# Antibody variants against a Thoeris anti-defense 2-like protein

A helical glutamine, approached by both antibody chains, marks this site on the target, a Thoeris anti-defense 2-like domain-containing protein. The binder is an antibody Fv, numbered sequentially along each chain.

Target: MNFGEALHVLEQGGKVQRTGWNGNGMWLELQVPDEHSKMTLPYIFLSYPADAKNTPGARVPWAPSQTDVLAKDWQVV

Starting design: VH: QVQLVQSGAEVKKPGASVKVSCKAFGYTSTNNIMHWVRQAPGQGLEWVGWINPDSGRTRYAQKFQGRVTMTRDTSISTAYMELSRLRSDDTAVYYCARLIIDEPALYLLYWGQGTMVTVSS VL: DIQMTQSPSSVSASVGDRVTIACQASQSIDSYLNWYQQRPGKAPQLLIYKASTLQSGVPSRFSGSGSGTDFTLTINSLQPEDFATYYCQQTDKIPWTFGGGTKLEIK

Predicted structure:
Amino acid sequence: MNFGEALHVLEQGGKVQRTGWNGNGMWLELQVPDEHSKMTLPYIFLSYPADAKNTPGARVPWAPSQTDVLAKDWQVV
Amino acid sequence: QVQLVQSGAEVKKPGASVKVSCKAFGYTSTNNIMHWVRQAPGQGLEWVGWINPDSGRTRYAQKFQGRVTMTRDTSISTAYMELSRLRSDDTAVYYCARLIIDEPALYLLYWGQGTMVTVSS
Amino acid sequence: DIQMTQSPSSVSASVGDRVTIACQASQSIDSYLNWYQQRPGKAPQLLIYKASTLQSGVPSRFSGSGSGTDFTLTINSLQPEDFATYYCQQTDKIPWTFGGGTKLEIK
Repeated sequence: MNFGEALHVLEQGGKVQRTGWNGNGMWLELQVPDEHSKMTLPYIFLSYPADAKNTPGARVPWAPSQTDVLAKDWQVV
Repeated sequence: QVQLVQSGAEVKKPGASVKVSCKAFGYTSTNNIMHWVRQAPGQGLEWVGWINPDSGRTRYAQKFQGRVTMTRDTSISTAYMELSRLRSDDTAVYYCARLIIDEPALYLLYWGQGTMVTVSS
Repeated sequence: DIQMTQSPSSVSASVGDRVTIACQASQSIDSYLNWYQQRPGKAPQLLIYKASTLQSGVPSRFSGSGSGTDFTLTINSLQPEDFATYYCQQTDKIPWTFGGGTKLEIK
């Protein structure tokens, strides 16, 4: 998928990753604010798997590169 | 191949709550997101919302926000939809349906049999 | 919210007829449109996704076309099992919305 299609999947509650992330197991999700949220607008965050070496189970704001945005190797997780 | 089996029909009074269950048999290889859709007698289909059972995340249609709660119990592959402060116009058949993402298409392929919820004085 | 308008609301036809059902979105939804068939007392069944792709096991007499705001479902050579209600649905924006339905009745 291109990123436009991946973004559409995120907006519907899906999870996406790049195949070029070489099995690091990371994925993106869309956070929609609720009554417990500090942020008031939606944002995309990067999730690390529970067995990640440096940041196990971490969820961080996603800062995409131009390479990520222009990539065509997006896939559903 | 997924089969979805829903709980039985419910009759409720206005102001009560109802909790409908949807048990899944089998899994897709991509996702387990469950949608809820209702249909009033003789009327069309109306989307209620979805739950991702892996994360517990939900999205609800605005008209149900504050009255609907979707939950799950992953140990028994079951999703739940609870609707509170029932009124007569909540009378409908409530369906659960499994989302399929066929990159980039999205569609509801596997549907439960429906649960009739009747709200009457 | 994206409103989906189906026409006609009902149609009466004979076996062997060609039937066309229209669906119009209140804004562009690209090709994020599905068609469902619902028989009385049954759950909806997916016929067509992404405007024009037939679901596996759906007879080739069904076809979908359109993009943007205007979509059609066509049934060629109507069969007795096709008498049902048909719904379009957009998947471009939350909340997902359905057309009002088209009831197909035998003459």

That glutamine is target Q12, which shares its helix with E5, H8 and V9. Nearby lie the target's G13–K15 loop and strand residues E29 and V76. Every structure and effect described here is computed rather than measured, resting on how a structure prediction model rates the interface. Each round compares one change with the parent, the best design so far.

Round 1. What does heavy R59V do in CDR-H2? Prediction: affinity decreases. The arginine rests against target V32, whereas the valine variant cannot be placed reliably on the target. Valine is hydrophobic but may be too short to reach the same surface. The parent stays.

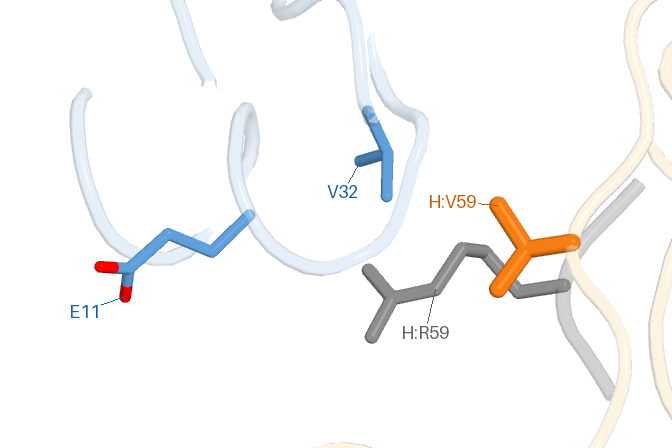
Heavy R59V, with the old side chain in gray, the new one in orange, and target E11 and V32 in blue. Throughout, dashed lines are the polar contacts of just the one model drawn; the description keeps to bonds found in a majority of the models.

Round 2. How does heavy L106Q fare in CDR-H3? Prediction: affinity is lower, so leucine stays. It lies against target Q12, and the model finds no dependable arrangement with glutamine. A nonpolar side chain may suit this spot even though its neighbor is polar.

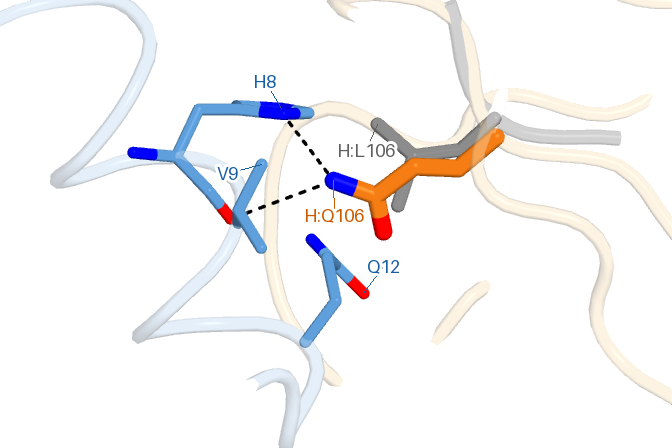
Heavy L106Q beside target H8, V9 and Q12.

Round 3. What follows from heavy E103G in CDR-H3? Prediction: affinity increases greatly. Glutamate contacts target M1, Q75 and V76 and hydrogen-bonds to the V76 backbone, while glycine only grazes M1, V9 and V76. Heavy P104 gains contact with target M1, and heavy W50 loses its contact with target Q12. Removing bulk and charge from a largely nonpolar patch, or freeing the loop to bend, plausibly outweighs the lost bond. This variant becomes the parent.

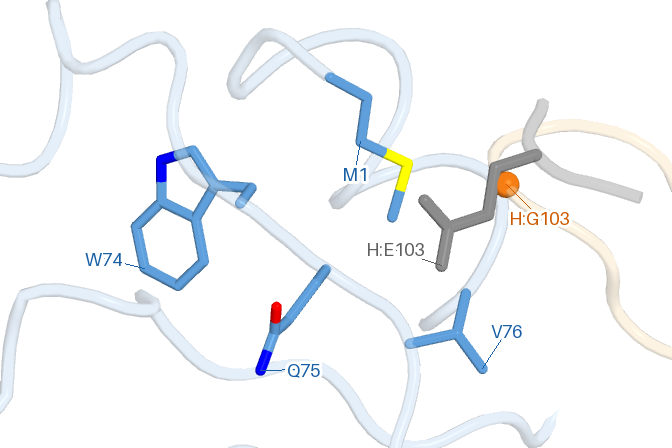
Heavy E103G with target M1, W74, Q75 and V76.

Round 4. What is the effect of heavy L106W? Prediction: the change diminishes binding and is dropped. Tryptophan extends leucine's contact with target Q12 to H8 and V9, and light Y32 gains a hydrogen bond to H8. However, the backbones of light T91 and D92 lose their bonds to that histidine, and heavy P104 leaves target M1. The large ring seems to make room at its neighbors' expense.

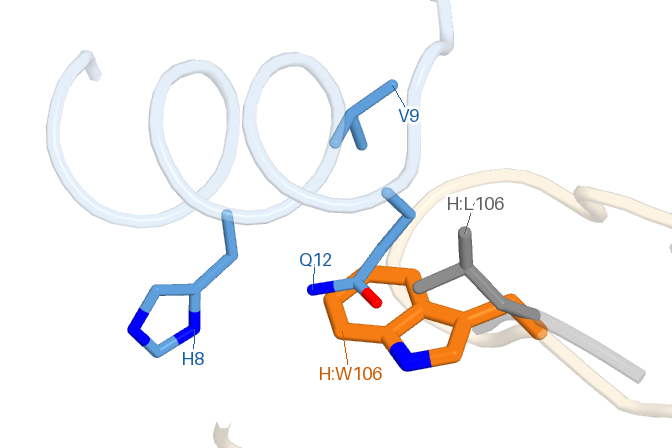
Heavy L106W near target H8, V9 and Q12.

Round 5. Does light T91D in CDR-L3 alter binding? Prediction: it is tolerated, with affinity about the same. Either residue bonds to target H8 through its backbone, which may explain why the swap matters little. Heavy L106 gains contact with target H8 as light D92 loses its backbone bond there. The parent is kept.

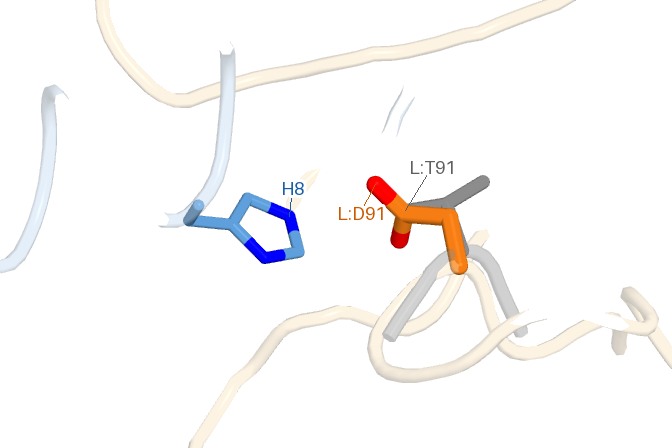
Light T91D next to target H8.

Round 6. What happens with heavy G103L? Prediction: affinity is far lower. Glycine just brushes target M1, V9 and V76, and the leucine variant has no trustworthy modelled position. Since both glutamate and leucine fall well behind glycine, space or backbone flexibility probably matters more than charge alone. Glycine remains.

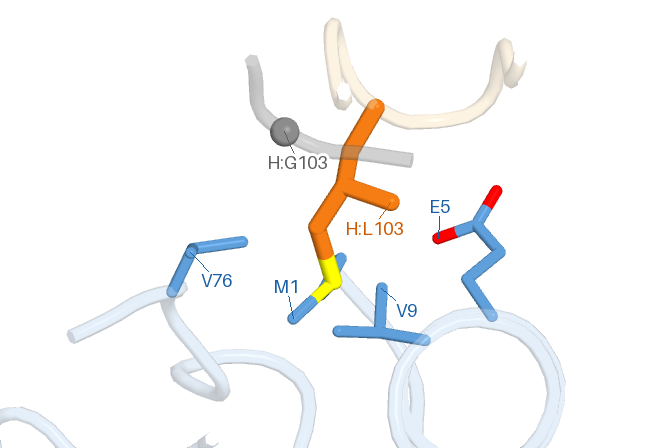
Heavy G103L among target M1, E5, V9 and V76.

Round 7. How does light W96T in CDR-L3 compare? Prediction: it is damaging, and the parent stands. Tryptophan hydrogen-bonds to target Q12, while threonine makes no consistent contact with the target. Q12 gains a bond from the light T91 backbone and contact with light I94, but these apparently cannot replace the indole ring.

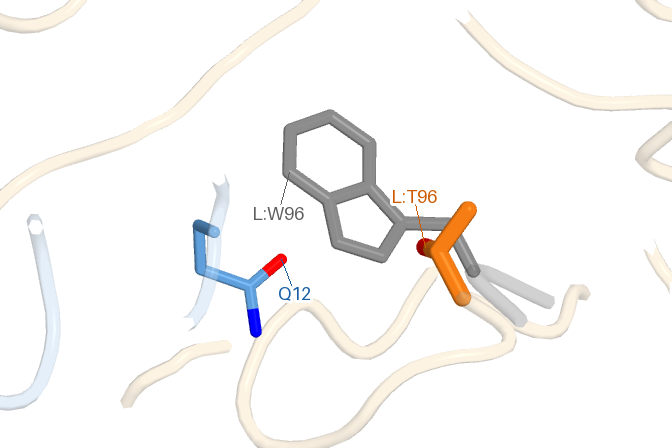
Light W96T alongside target Q12.

Round 8. What does heavy P104L do in CDR-H3? Prediction: affinity decreases. Both residues sit against target M1 and E5, so the contacts do not explain the difference. Proline, which restricts the backbone and may hold the loop in shape, is retained.

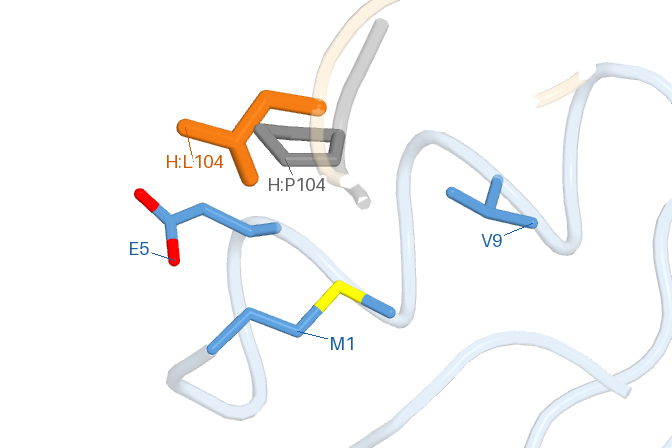
Heavy P104L with target M1, E5 and V9.

Round 9. What comes of heavy I101Y in CDR-H3? Prediction: it sharply diminishes binding and is discarded. Tyrosine keeps isoleucine's contacts with target V9 and V76, and also reaches G14 and hydrogen-bonds to its backbone. Nothing in these contacts accounts for the loss, though the ring may fit poorly against the valines.

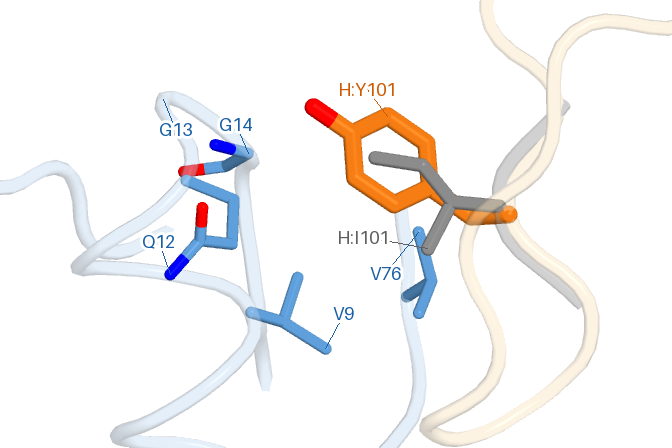
Heavy I101Y amid target V9, Q12, G13, G14 and V76.

Round 10. How does heavy P104N fare? Prediction: affinity is lower than the parent's. Asparagine touches target E5 and hydrogen-bonds to it, but lacks proline's contact with M1. The polar bond seems a poor trade for proline's shape and rigidity, and the change is left behind.

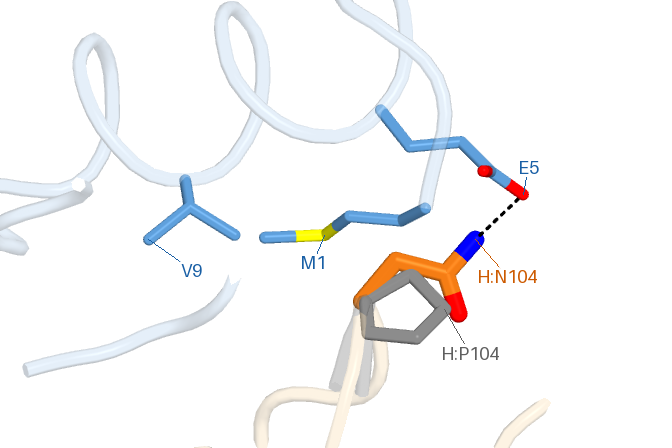
Heavy P104N beside target M1, E5 and V9.

Round 11. What follows from heavy L106R? Prediction: it is severely damaging. Leucine lies against target Q12, but the arginine complex is too uncertain to assign contacts. Taken with glutamine and tryptophan, this suggests a preference for a medium-sized nonpolar side chain. Leucine stays.

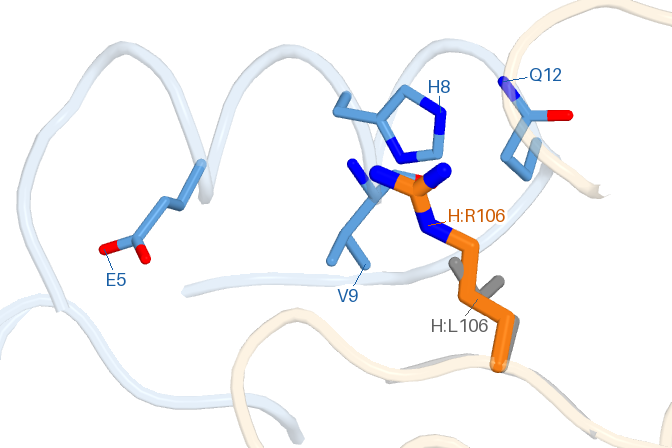
Heavy L106R laid onto the parent's pose, with target E5, H8, V9 and Q12.

Round 12. What does the charge reversal heavy R57E do in CDR-H2? Prediction: affinity is essentially unchanged. The parent's arginine hydrogen-bonds to target Q31, whereas glutamate sits near the similarly charged target E29. That looks unfavorable, so the contacts leave the result unexplained. The change is not adopted.

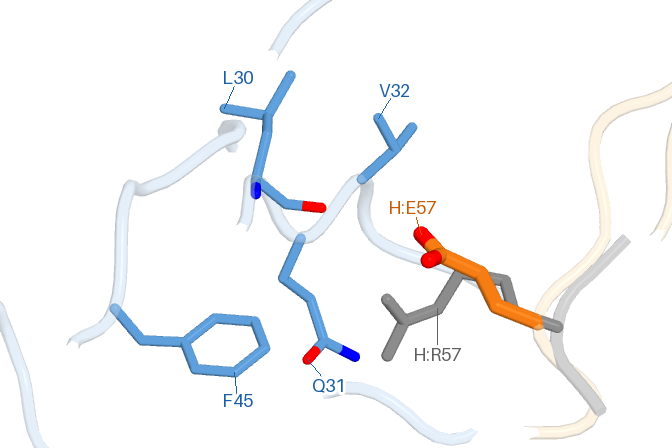
Heavy R57E near target L30, Q31, V32 and F45.

Round 13. Does heavy N52D in CDR-H2 alter binding? Prediction: it boosts binding. Asparagine only skims target G13, K15 and E29, while aspartate forms a salt bridge with K15 that presumably outweighs repulsion from E29. Elsewhere, heavy R57 gains a hydrogen bond to the target G13 backbone, light D92 gains one to target H8, and light I94 meets target Q12. The new parent carries heavy N52D/E103G.

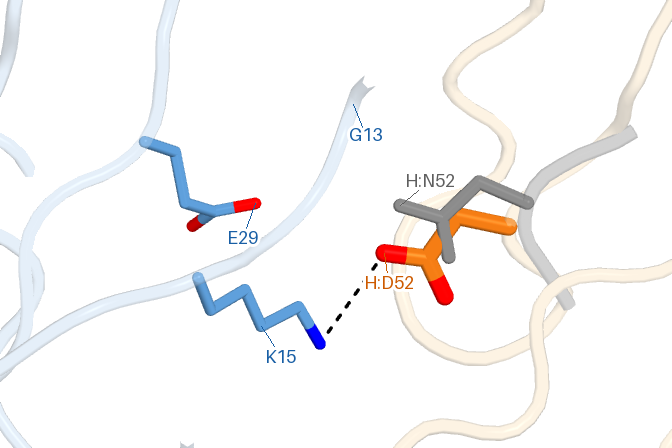
Heavy N52D with target G13, K15 and E29.

Round 14. What is the effect of light Y32Q in CDR-L1? Prediction: affinity decreases, so tyrosine is kept. Both side chains touch target H8, but with glutamine, light D92 loses its hydrogen bond to that histidine. A flat aromatic ring may hold the histidine in place better than a flexible amide.

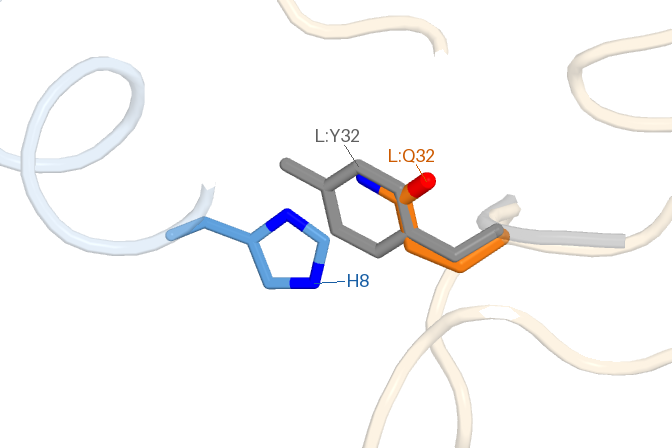
Light Y32Q beside target H8.

Round 15. How does heavy W50H in CDR-H2 compare? Prediction: it is tolerated, with no clear shift in affinity. Tryptophan covers target G13, while histidine scarcely reaches Q12. Hydrogen bonds from heavy R57 to the target G13 backbone and from light D92 to target H8 also disappear. Why these losses cost so little is unclear. The parent stays.

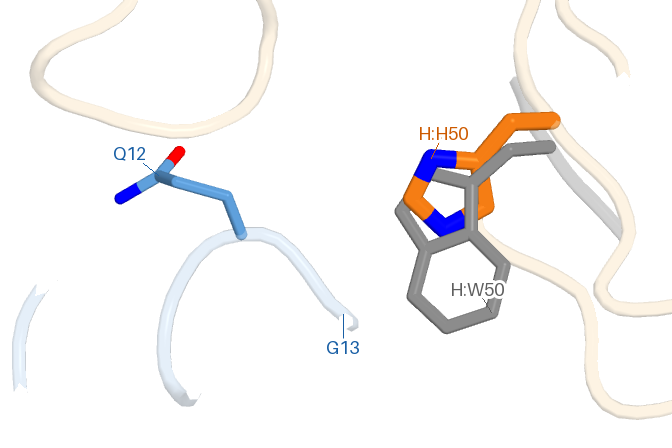
Heavy W50H next to target Q12 and G13.

Round 16. What happens with heavy I33L in CDR-H1? Prediction: affinity is higher. Both isomers rest on target G13, but with leucine, heavy W50 gains a hydrogen bond to the target Q12 backbone. Moving the side chain's branch point may let the tryptophan settle more favorably. The change joins the parent.

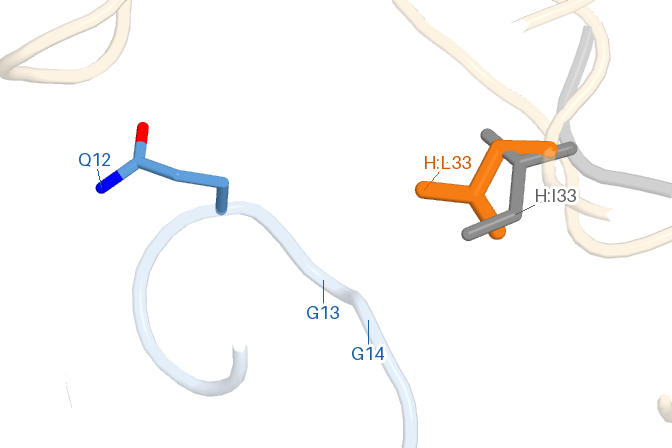
Heavy I33L near target Q12, G13 and G14.

Round 17. What comes of heavy P104F? Prediction: it diminishes binding and is set aside. Phenylalanine preserves the contacts with target M1 and E5, and heavy T30 gains a hydrogen bond to the target V77 backbone. As with leucine and asparagine, losing proline's backbone constraint is a plausible cause.

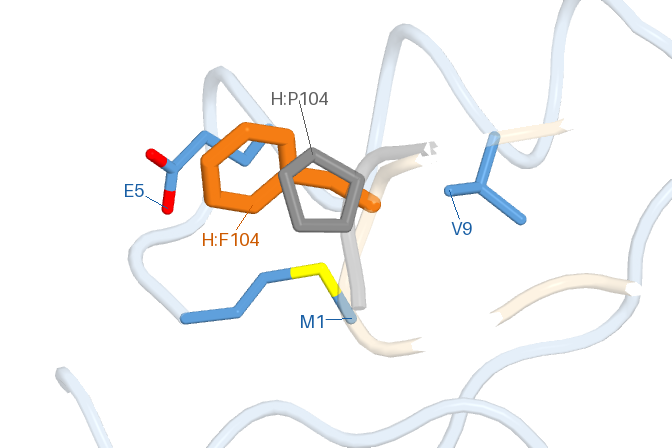
Heavy P104F alongside target M1, E5 and V9.

Round 18. What does heavy I101N do? Prediction: affinity is lower, and isoleucine remains. Isoleucine spans target V9 and V76, while asparagine reaches only V76. A polar amide is probably a poor match for this hydrophobic pair.

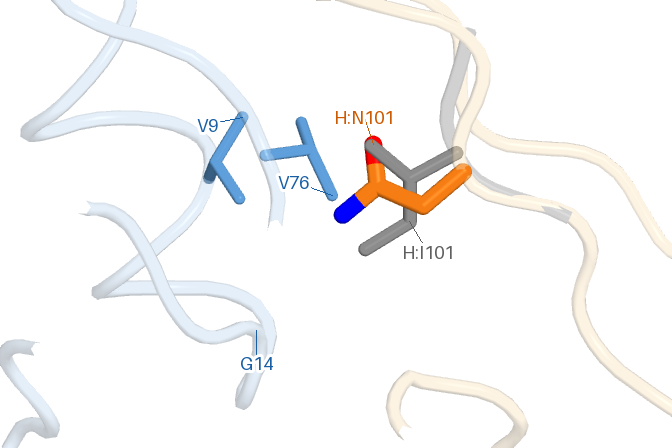
Heavy I101N with target V9, G14 and V76.

The best design overall carries heavy I33L/N52D/E103G and the original light chain. Its predicted affinity is far higher than the starting design's, and its interface is modelled with confidence.

Final design: VH: QVQLVQSGAEVKKPGASVKVSCKAFGYTSTNNLMHWVRQAPGQGLEWVGWIDPDSGRTRYAQKFQGRVTMTRDTSISTAYMELSRLRSDDTAVYYCARLIIDGPALYLLYWGQGTMVTVSS VL: DIQMTQSPSSVSASVGDRVTIACQASQSIDSYLNWYQQRPGKAPQLLIYKASTLQSGVPSRFSGSGSGTDFTLTINSLQPEDFATYYCQQTDKIPWTFGGGTKLEIK

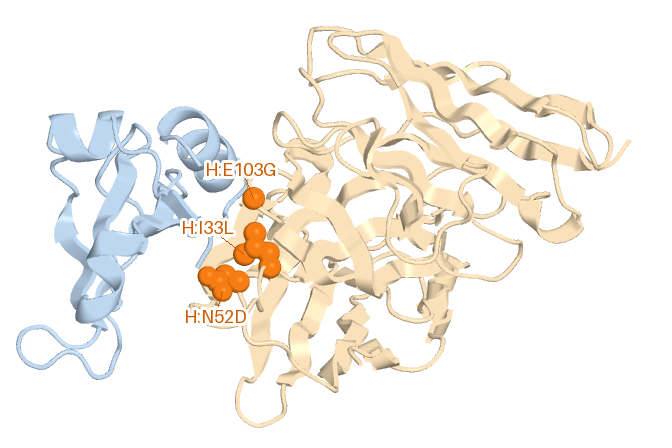
The whole final complex, with the target in pale blue, the binder in pale orange and the side chains that differ from the start as orange spheres.

What does this target want from a binder? At the patch formed by target M1, E5, V9 and V76, the predictions favor a compact, nonpolar CDR-H3: isoleucine at heavy 101, proline at heavy 104 and, above all, glycine at heavy 103. Around target H8 and Q12, they favor leucine at heavy 106 and the aromatic side chains of light Y32 and W96, accompanied by hydrogen bonds from light D92.

Along the target's loop, the predictions favor leucine at heavy 33 against G13 and aspartate at heavy 52 opposite K15. In the final model, heavy D54 also forms a salt bridge with that lysine. Arginine is preferred to valine at heavy 59, beside target V32. Heavy 50, heavy 57 and light 91 each tolerate the one alternative tried.

The predictions argue against the bulk of leucine or glutamate at heavy 103, against replacing heavy P104, and against polar or oversized side chains at heavy 101 and 106. Extra contacts alone are a poor guide: heavy I101Y adds a hydrogen bond and predicted affinity decreases greatly, while heavy E103G gives one up and brings the largest predicted gain.